A site that mixes β-strand edges, hydrophobic side chains and arginines poses a demanding chemical problem: a partner must satisfy backbone hydrogen bonds and cover nonpolar surface without burying an unpaired charge. Here that site belonged to a DEAD/DEAH box helicase family protein from an unclassified Streptomyces, and the partner was an 88-residue minibinder. Every structure and binding outcome below was computed, not measured.

Target sequence: MATTTRLRPAATAPASASRLKTRLRGGQQIAVDTSASSFIEGYRRVSVYMATGTGKTLVALHIVQETAPEGASLVAVPSLRLLEQTAAKWHSEGRPGRYLGVCSSDQPADPYLAGILTMVDTADDLAQQAADAQGPLNVFCTYNSLDKVVEAHRDFHLPRWDVVVVAR

Starting binder, the first lead: MIIILPRKHFSNSEEELLEYAKSIIKGNEDGENIPVVIIVDPDDPEVGTVPVVVFETRKEAEKYVEETIKKLEKEGLEYYIVEVEKAR

Folding the sequences together gives this model.
């Protein structure tokens, strides 16, 4: 059974999200505002579907920056290529803090990420690098590496997340 | 599609949060009373509301979303569909 109601979009972006390089327009901003409002209303999960090439990475960034501007975020992605693309986009847009990638390779292929994204391949190293971080924490992992994040929480006291993103 | 999980609506266990994320990755999640918001790039940014359709089950919501995406892509429209789930 389905029912229909109407929602009022959020009036303005919070100041923390407005610090990002790209200002969202139209439906992107409404999707971000609807997502952020739903978390305030007690929803534990938001799924945003959008056309290919319409800024999936950017929408996720704005939601995270609005809802956890000083917080720790975990981003699970299906591949190393998407891991690097997402991390590079978030950094170039101005998301502050430490950038860690969880994968078996120990260096990023994207030259933009040299000196920006630190690759870790063990749960112990992940927890150590996260503990040394100053300010917000941004961790990107492949689906195949998510068990290392679980191990880091269980065995090495990895700090808790404020928000988790799954990109499918 | 992207899925966002705010920590505050899960229990005190990071294991619970990450197991839920794994279930999303595998496609093995369930849910009830699923609000769906359809956002098509509107002509008038002063429109104060967007429609919310609430489905009893995730399967019904997913079918609606799939059918809506097919229609919007056939028409060449840019869209954002937001689906939300309450804490349990």
């Amino acid at each position: 059974m389905a029912t229909t109601t109407r929602l009022r979009p959020a009036a303005t972006a919070p100041a923390s999200a407005s610090r990002l390089k790209t200002r969202l327009r139209g439906g992107q901003q409404i999707a971000v505002d609807t997502s952020a409002s739903s978390f305030i209303e007690g929803y534990r999960r938001v799924s945003v579907y959008m056309a290919t090439g319409t800024g999936k990475t950017l929408v996720a960034l704005h939601i995270v920056q609005e809802t956890a501007p000083e917080g720790a975020s975990l981003v699970a992605v299906p591949s190393l290529r998407l891991l690097e693309q997402t991390a590079a986009k978030w950094h170039s847009e101005g998301r502050p803090g430490r950038y860690l990638g969880v994968c078996s390779s120990d260096q990023p292929a994207d030259p933009y990420l040299a000196g920006i994204l630190t690759m870790v391949d063990t749960a112990d190293d992940l927890a150590q690098q996260a503990a040394d971080a100053q300010g917000p924490l941004n961790v990107f992992c492949t689906y195949n590496s998510l068990d290392k994040v679980v191990e880091a929480h269980r065995d090495f006291h990895l700090p808790r997340w404020d928000v988790v993103v799954v990109a499918r | 599609m992207i899925i966002i999980l705010p920590r505050k609506h899960f229990s005190n266990s990071e294991e619970e949060l990450l197991e839920y994320a794994k279930s999303i990755i595998k496609g093995n999640e369930d849910g009830e009373n699923i609000p769906v918001v359809i956002i098509v790039d509107p002509d008038d940014p002063e429109v104060g509301t967007v429609p919310v359709v609430v489905f009893e089950t995730r399967k019904e919501a997913e079918k609606y979303v799939e059918e809506t995406i097919k229609k919007l892509e056939k028409e060449g429209l840019e869209y954002y569909i937001v689906e939300v789930e309450k804490a349990r």

Each change was made in the binder and judged against the current lead.

## Round 1: V65I

V65, in the binder's second helix, rested against target Y49. Predicted effect on affinity, V65I: strongly detrimental. The isoleucine found no stable contact, and the binder's second strand shifted on the target. One extra methylene does not readily explain so large a loss.

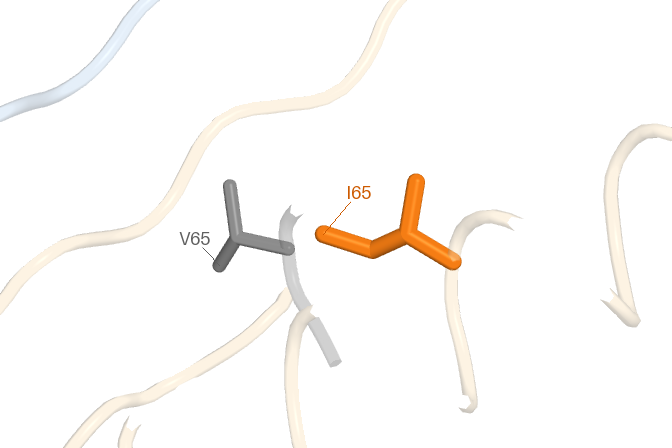
V65I with the old binder laid onto the new pose: old side chain gray, new one orange, and target residues, blue in other close-ups, too distant to draw. The close-ups each come from a single predicted structure, whose polar contacts are dashed; the discussion ignores those that don't recur across predictions.

## Round 2: L18M

L18, in the first helix, lay against target V149 and V150. Introduced into the current lead, L18M produced a large predicted loss in binding. No reliable pose emerged. Branched leucine may fit this hydrophobic patch better than flexible methionine.

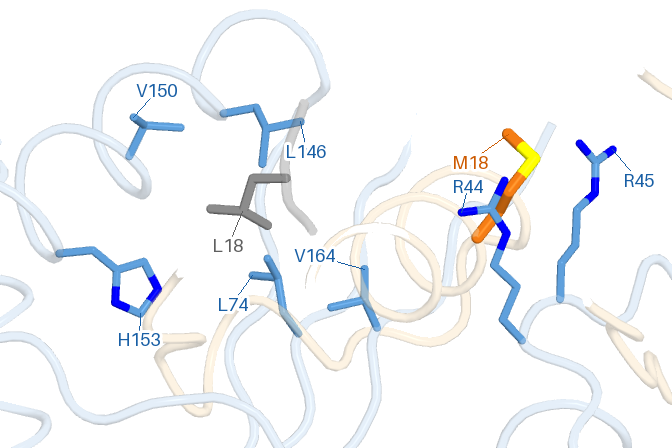
L18M laid onto the earlier pose, with target L74, L146, V150 and V164.

## Round 3: E14D/A21K

In the same helix, E14 touched target H153 and R160, while A21 grazed target V164 and V166. In the E14D/A21K variant, modelled binding was much weaker than in the current lead. The complex could not be modelled with confidence. A long, charged lysine facing valines was the likelier culprit, though the pair was tested together.

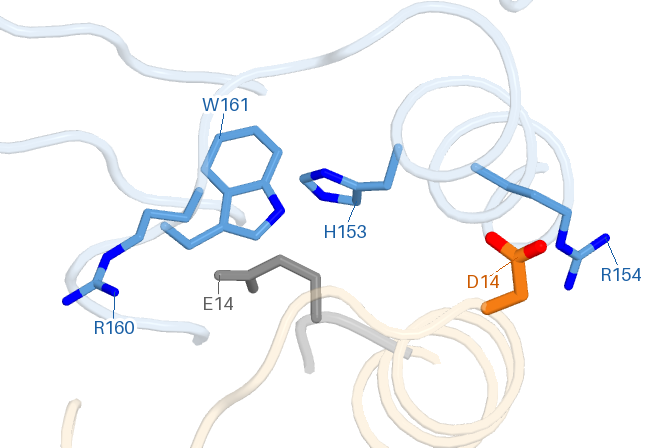
E14D laid onto the earlier pose, with target H153, R154, R160 and W161.

## Round 4: V54P

V54, in the third strand, paired its backbone with target T3. Predicted effect on affinity, V54P: beneficial, making this the current lead. Proline, which has no amide hydrogen to donate, kept no lasting contact, and binder V52 and F55 also released the target's N-terminal segment. That pairing was apparently dispensable, although lost contacts do not explain a gain.

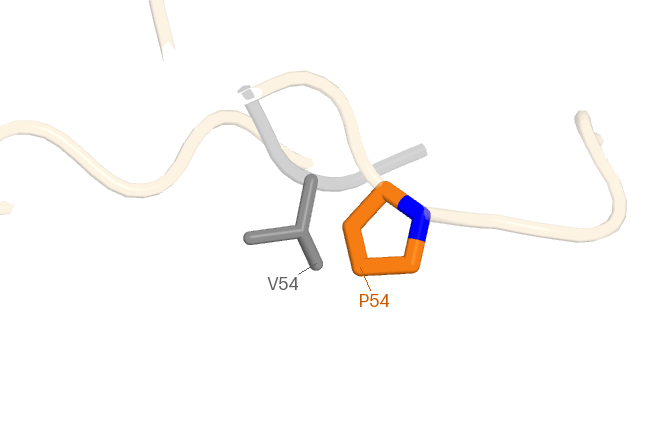
V54P with the old binder laid onto the new pose and no target residue near enough to draw.

## Round 5: V84M/K86R

V84 and K86, in the fourth strand, both leaned on target Y43. Introduced into the current lead, V84M/K86R produced a predicted gain in binding, and both changes were kept. M84 reached target T34 and S38 as well as Y43, while R86 added hydrogen bonds to target Y43 and the E41 backbone. Longer reach probably helped, but this round could not divide the credit.

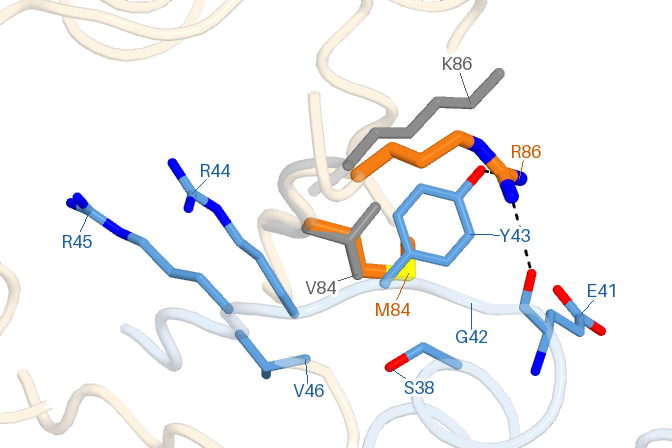
V84M/K86R with target S38, E41, G42 and Y43.

## Round 6: E15M

E15, in the first helix, only brushed target V150 and R154. In the E15M variant, predicted binding was far weaker than in the current lead. Methionine settled against target V150 and H153, but binder P6, P35 and V37 lost contacts. The local packing may have come at the price of a disturbed fit elsewhere.

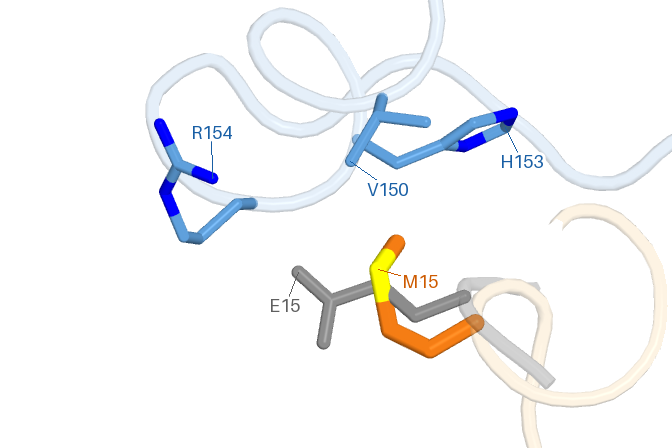
E15M with target V150, H153 and R154.

## Round 7: I69V/E73F

In the second helix, I69 touched target Y49, and E73 had no regular partner. Predicted effect on affinity, I69V/E73F: strongly detrimental. Neither new residue engaged the target, and the second strand shifted. Shortening I69 may have uncovered the tyrosine, or the unpartnered phenylalanine may have unsettled the binder.

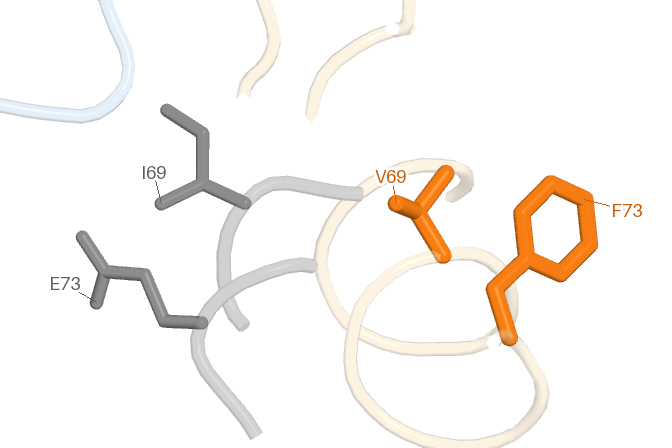
I69V/E73F with the old binder laid onto the new pose and no target residue within drawing range.

## Round 8: V65I

V65 still contacted target Y49, now in a binder carrying V54P/V84M/K86R. Introduced into the current lead, V65I produced a predicted gain in binding and was retained. This time isoleucine stayed on the tyrosine, and binder Y80 and E83 gained hydrogen bonds to target R25 and S47, respectively. The contrast with round 1 suggests that the extra bulk helps only when the surrounding pose accommodates it.

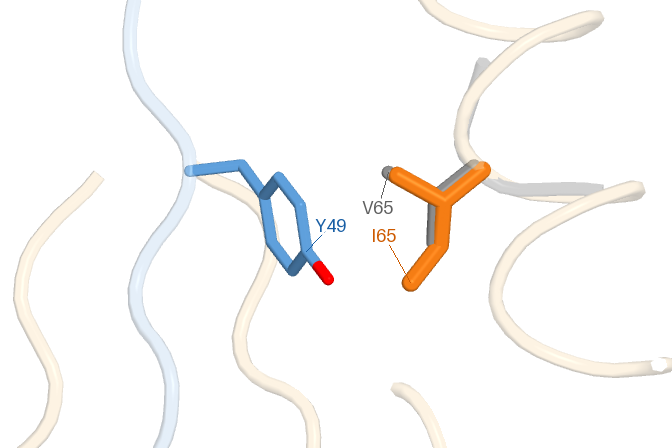
V65I with target Y49.

## Round 9: R86K

R86 lay on target Y43 and hydrogen-bonded to it and to the target E41 backbone. In the R86K variant, modelled binding was about as strong as in the current lead, which kept arginine. Lysine preserved only the packing. The hydrogen bonds therefore seemed to add little, pointing to M84 as the likelier source of the gain in round 5.

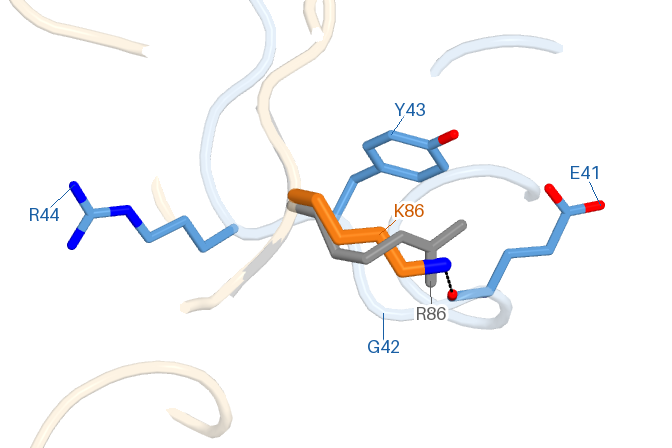
R86K with target E41, G42, Y43 and R44.

## Round 10: F10Y/E14D

Loop residue F10 rested on target R44, and E14 on target H153 and R160. Predicted effect on affinity, F10Y/E14D: essentially none, so the lead stood. Tyrosine added a hydrogen bond to the target R44 backbone, and aspartate kept both of glutamate's partners. This tolerance strengthened the suspicion against A21K in round 3.

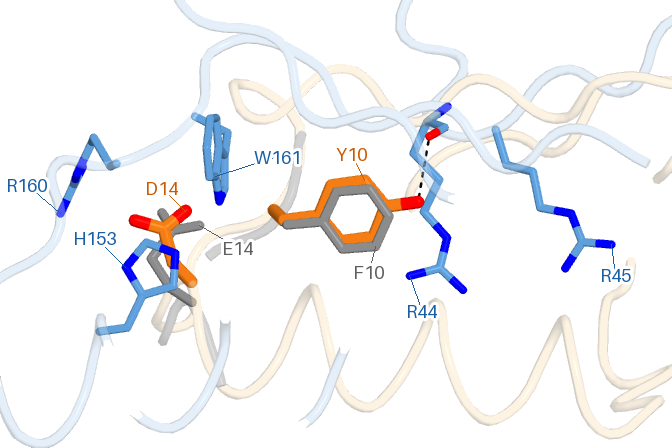
F10Y/E14D with target R44, H153 and R160.

## Round 11: I4L/K22V

I4, in the first strand, touched target F39 and I63 and paired with the target V46 backbone. K22, in the first helix, lay on target L146 and formed a salt bridge with target D147. Introduced into the current lead, I4L/K22V produced no net change in predicted binding and was not kept. Leucine additionally reached target V163 and V165, while valine lost the salt bridge and scarcely met L146. The effects may have cancelled, or both may have been small.

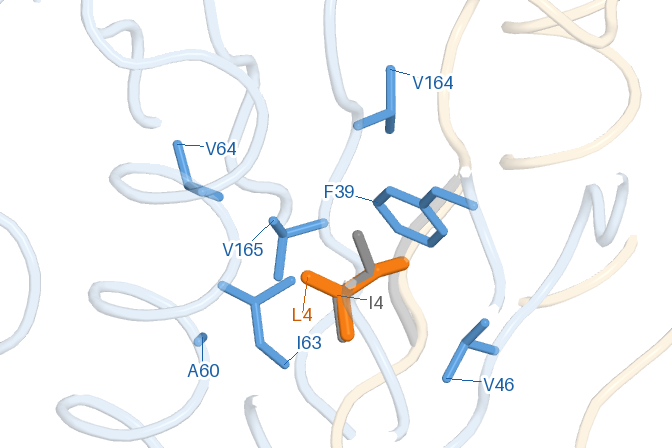
I4L with target F39, V46, I63 and V165.

## Round 12: V50L

V50, in the third strand, had no persistent target contact at this stage. In the V50L variant, computed binding matched that of the current lead, which stayed in place. Leucine touched target P9 and I30, and the strand again paired with target T5 and L7. As in round 4, holding this N-terminal segment appeared to earn little.

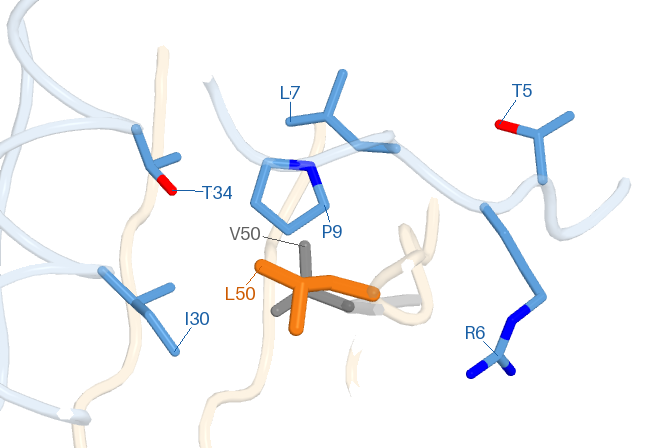
V50L with target T5, L7, P9 and I30.

## Round 13: I65Q

I65 sat against target Y49. Predicted effect on affinity, I65Q: detrimental. Glutamine still reached the ring, so the loss probably reflected the quality of the contact: a polar amide is costlier to strip of water than a hydrocarbon.

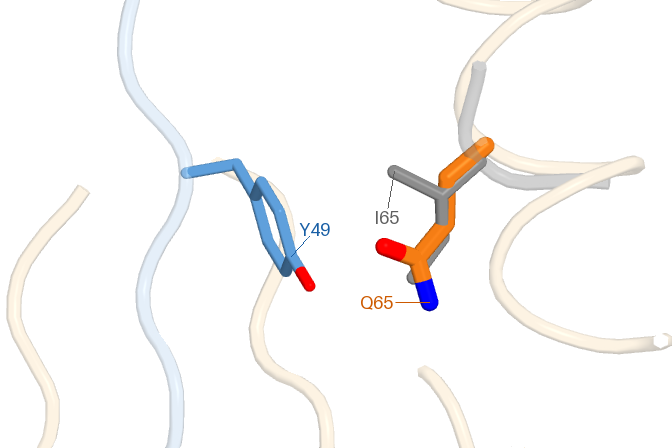
I65Q with target Y49.

## Round 14: H9N

Loop residue H9 hydrogen-bonded to the target F39 backbone and lay along target G42, Y43 and R44. Introduced into the current lead, H9N left predicted binding about the same and was not adopted. Asparagine kept these contacts and added a hydrogen bond to the target Y43 backbone. Either polar side chain seemed adequate here.

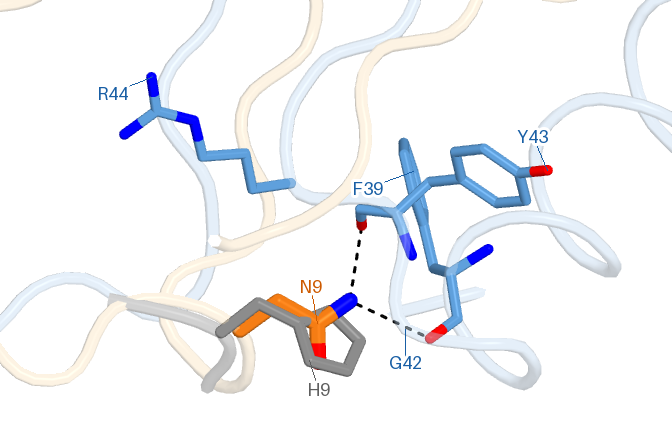
H9N with target F39, G42, Y43 and R44.

## Round 15: I2T/E14D

I2, in the first strand, paired with the target V48 backbone and nestled among target V48, K56, V59, A60 and A167. E14 touched target H153 and R160. In the I2T/E14D variant, modelled binding was comparable to that of the current lead, which remained unchanged. Threonine lost the packing but kept the pairing, while aspartate held its partners and bonded to the target W161 backbone. Unless aspartate compensated, the backbone at position 2 probably mattered more than the side chain.

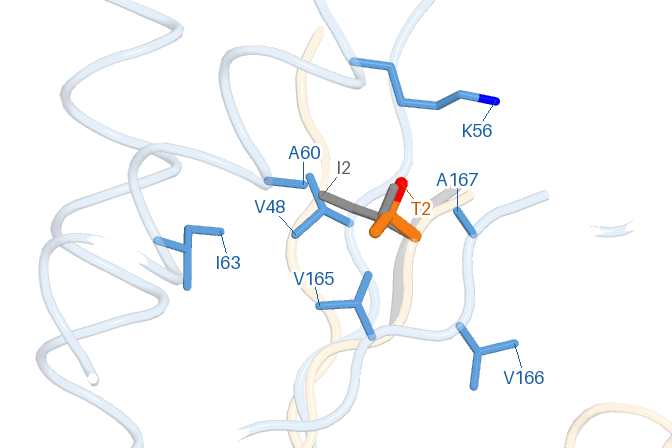
I2T with target V48, K56, A60 and A167.

## Round 16: E83H/A87T

E83, in the fourth strand, bonded to target S47 through both backbone and side chain. A87, just beyond that strand, paired with the target G42 backbone and touched target R44. Predicted effect on affinity, E83H/A87T: detrimental. Histidine kept only the backbone bond, while threonine lost its pairing and hardly reached R44. Either loss could have been responsible.

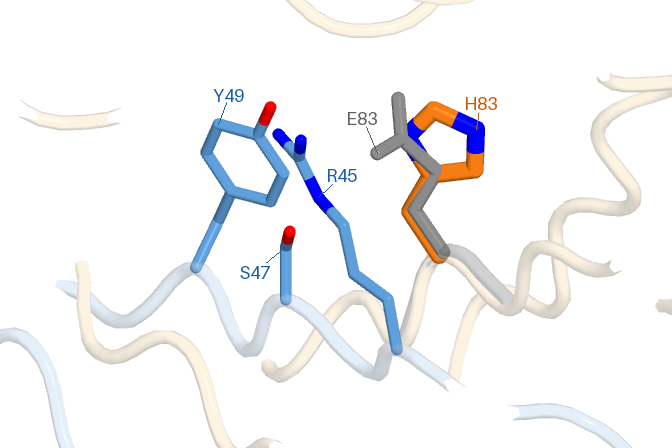
E83H with target R45, S47 and Y49.

## Round 17: P6E

P6, ending the first strand, touched target F39 and R44. Introduced into the current lead, P6E produced no appreciable change in predicted binding and was not kept. Glutamate touched target F39 and T67 and gained a backbone hydrogen bond with target R44. That bond may have been offset by the loss of proline's rigidity.

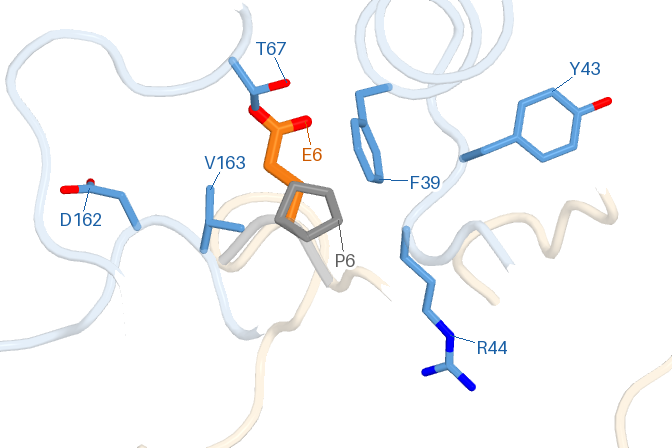
P6E with target F39, R44 and T67.

## What the predictions favor

The best design was the lead from round 8, carrying V54P/V65I/V84M/K86R, and it was predicted to bind far better than the starting binder.

Final sequence: MIIILPRKHFSNSEEELLEYAKSIIKGNEDGENIPVVIIVDPDDPEVGTVPVVPFETRKEAEKYIEETIKKLEKEGLEYYIVEMERAR

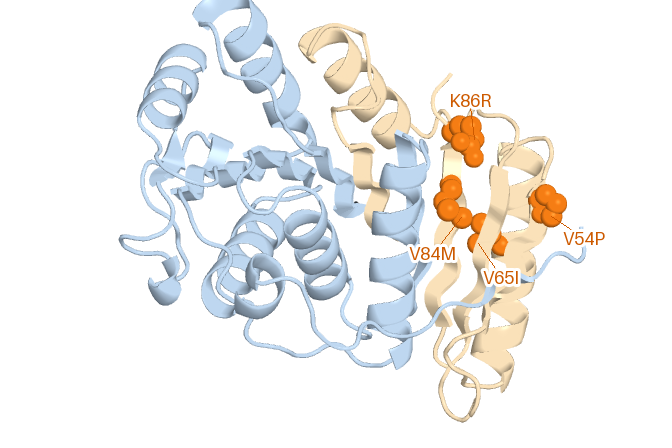
The whole final complex, with the target pale blue, the binder pale orange and the changed side chains as orange spheres.

The modelled interface rested on strand pairing. Binder residues 1–7 ran between target V46–V48 and D162–R168, while residues 81–87 paired along target G42–Y49. The predictions favor preserving these backbone bonds, with a hydrophobic residue at binder position 4 and some freedom at positions 2 and 6.

Among binder side chains, they favor leucine at 18 against target V149 and V150, a small residue at 21, isoleucines at 65 and 69 over target Y49, and methionine at 84 beside target T34, S38 and Y43. They also support keeping proline at 54, glutamate at 15 and 83, and alanine at 87. Positions 9, 10, 14 and 86 accepted similar residues.

They argue against methionine at 15 or 18, glutamine at 65 and, less certainly, lysine at 21 or phenylalanine at 73. Extra hydrogen bonds at the rim and a grip on the target's N-terminal segment brought no predicted benefit, and the value of added hydrophobic bulk depended on the rest of the binder.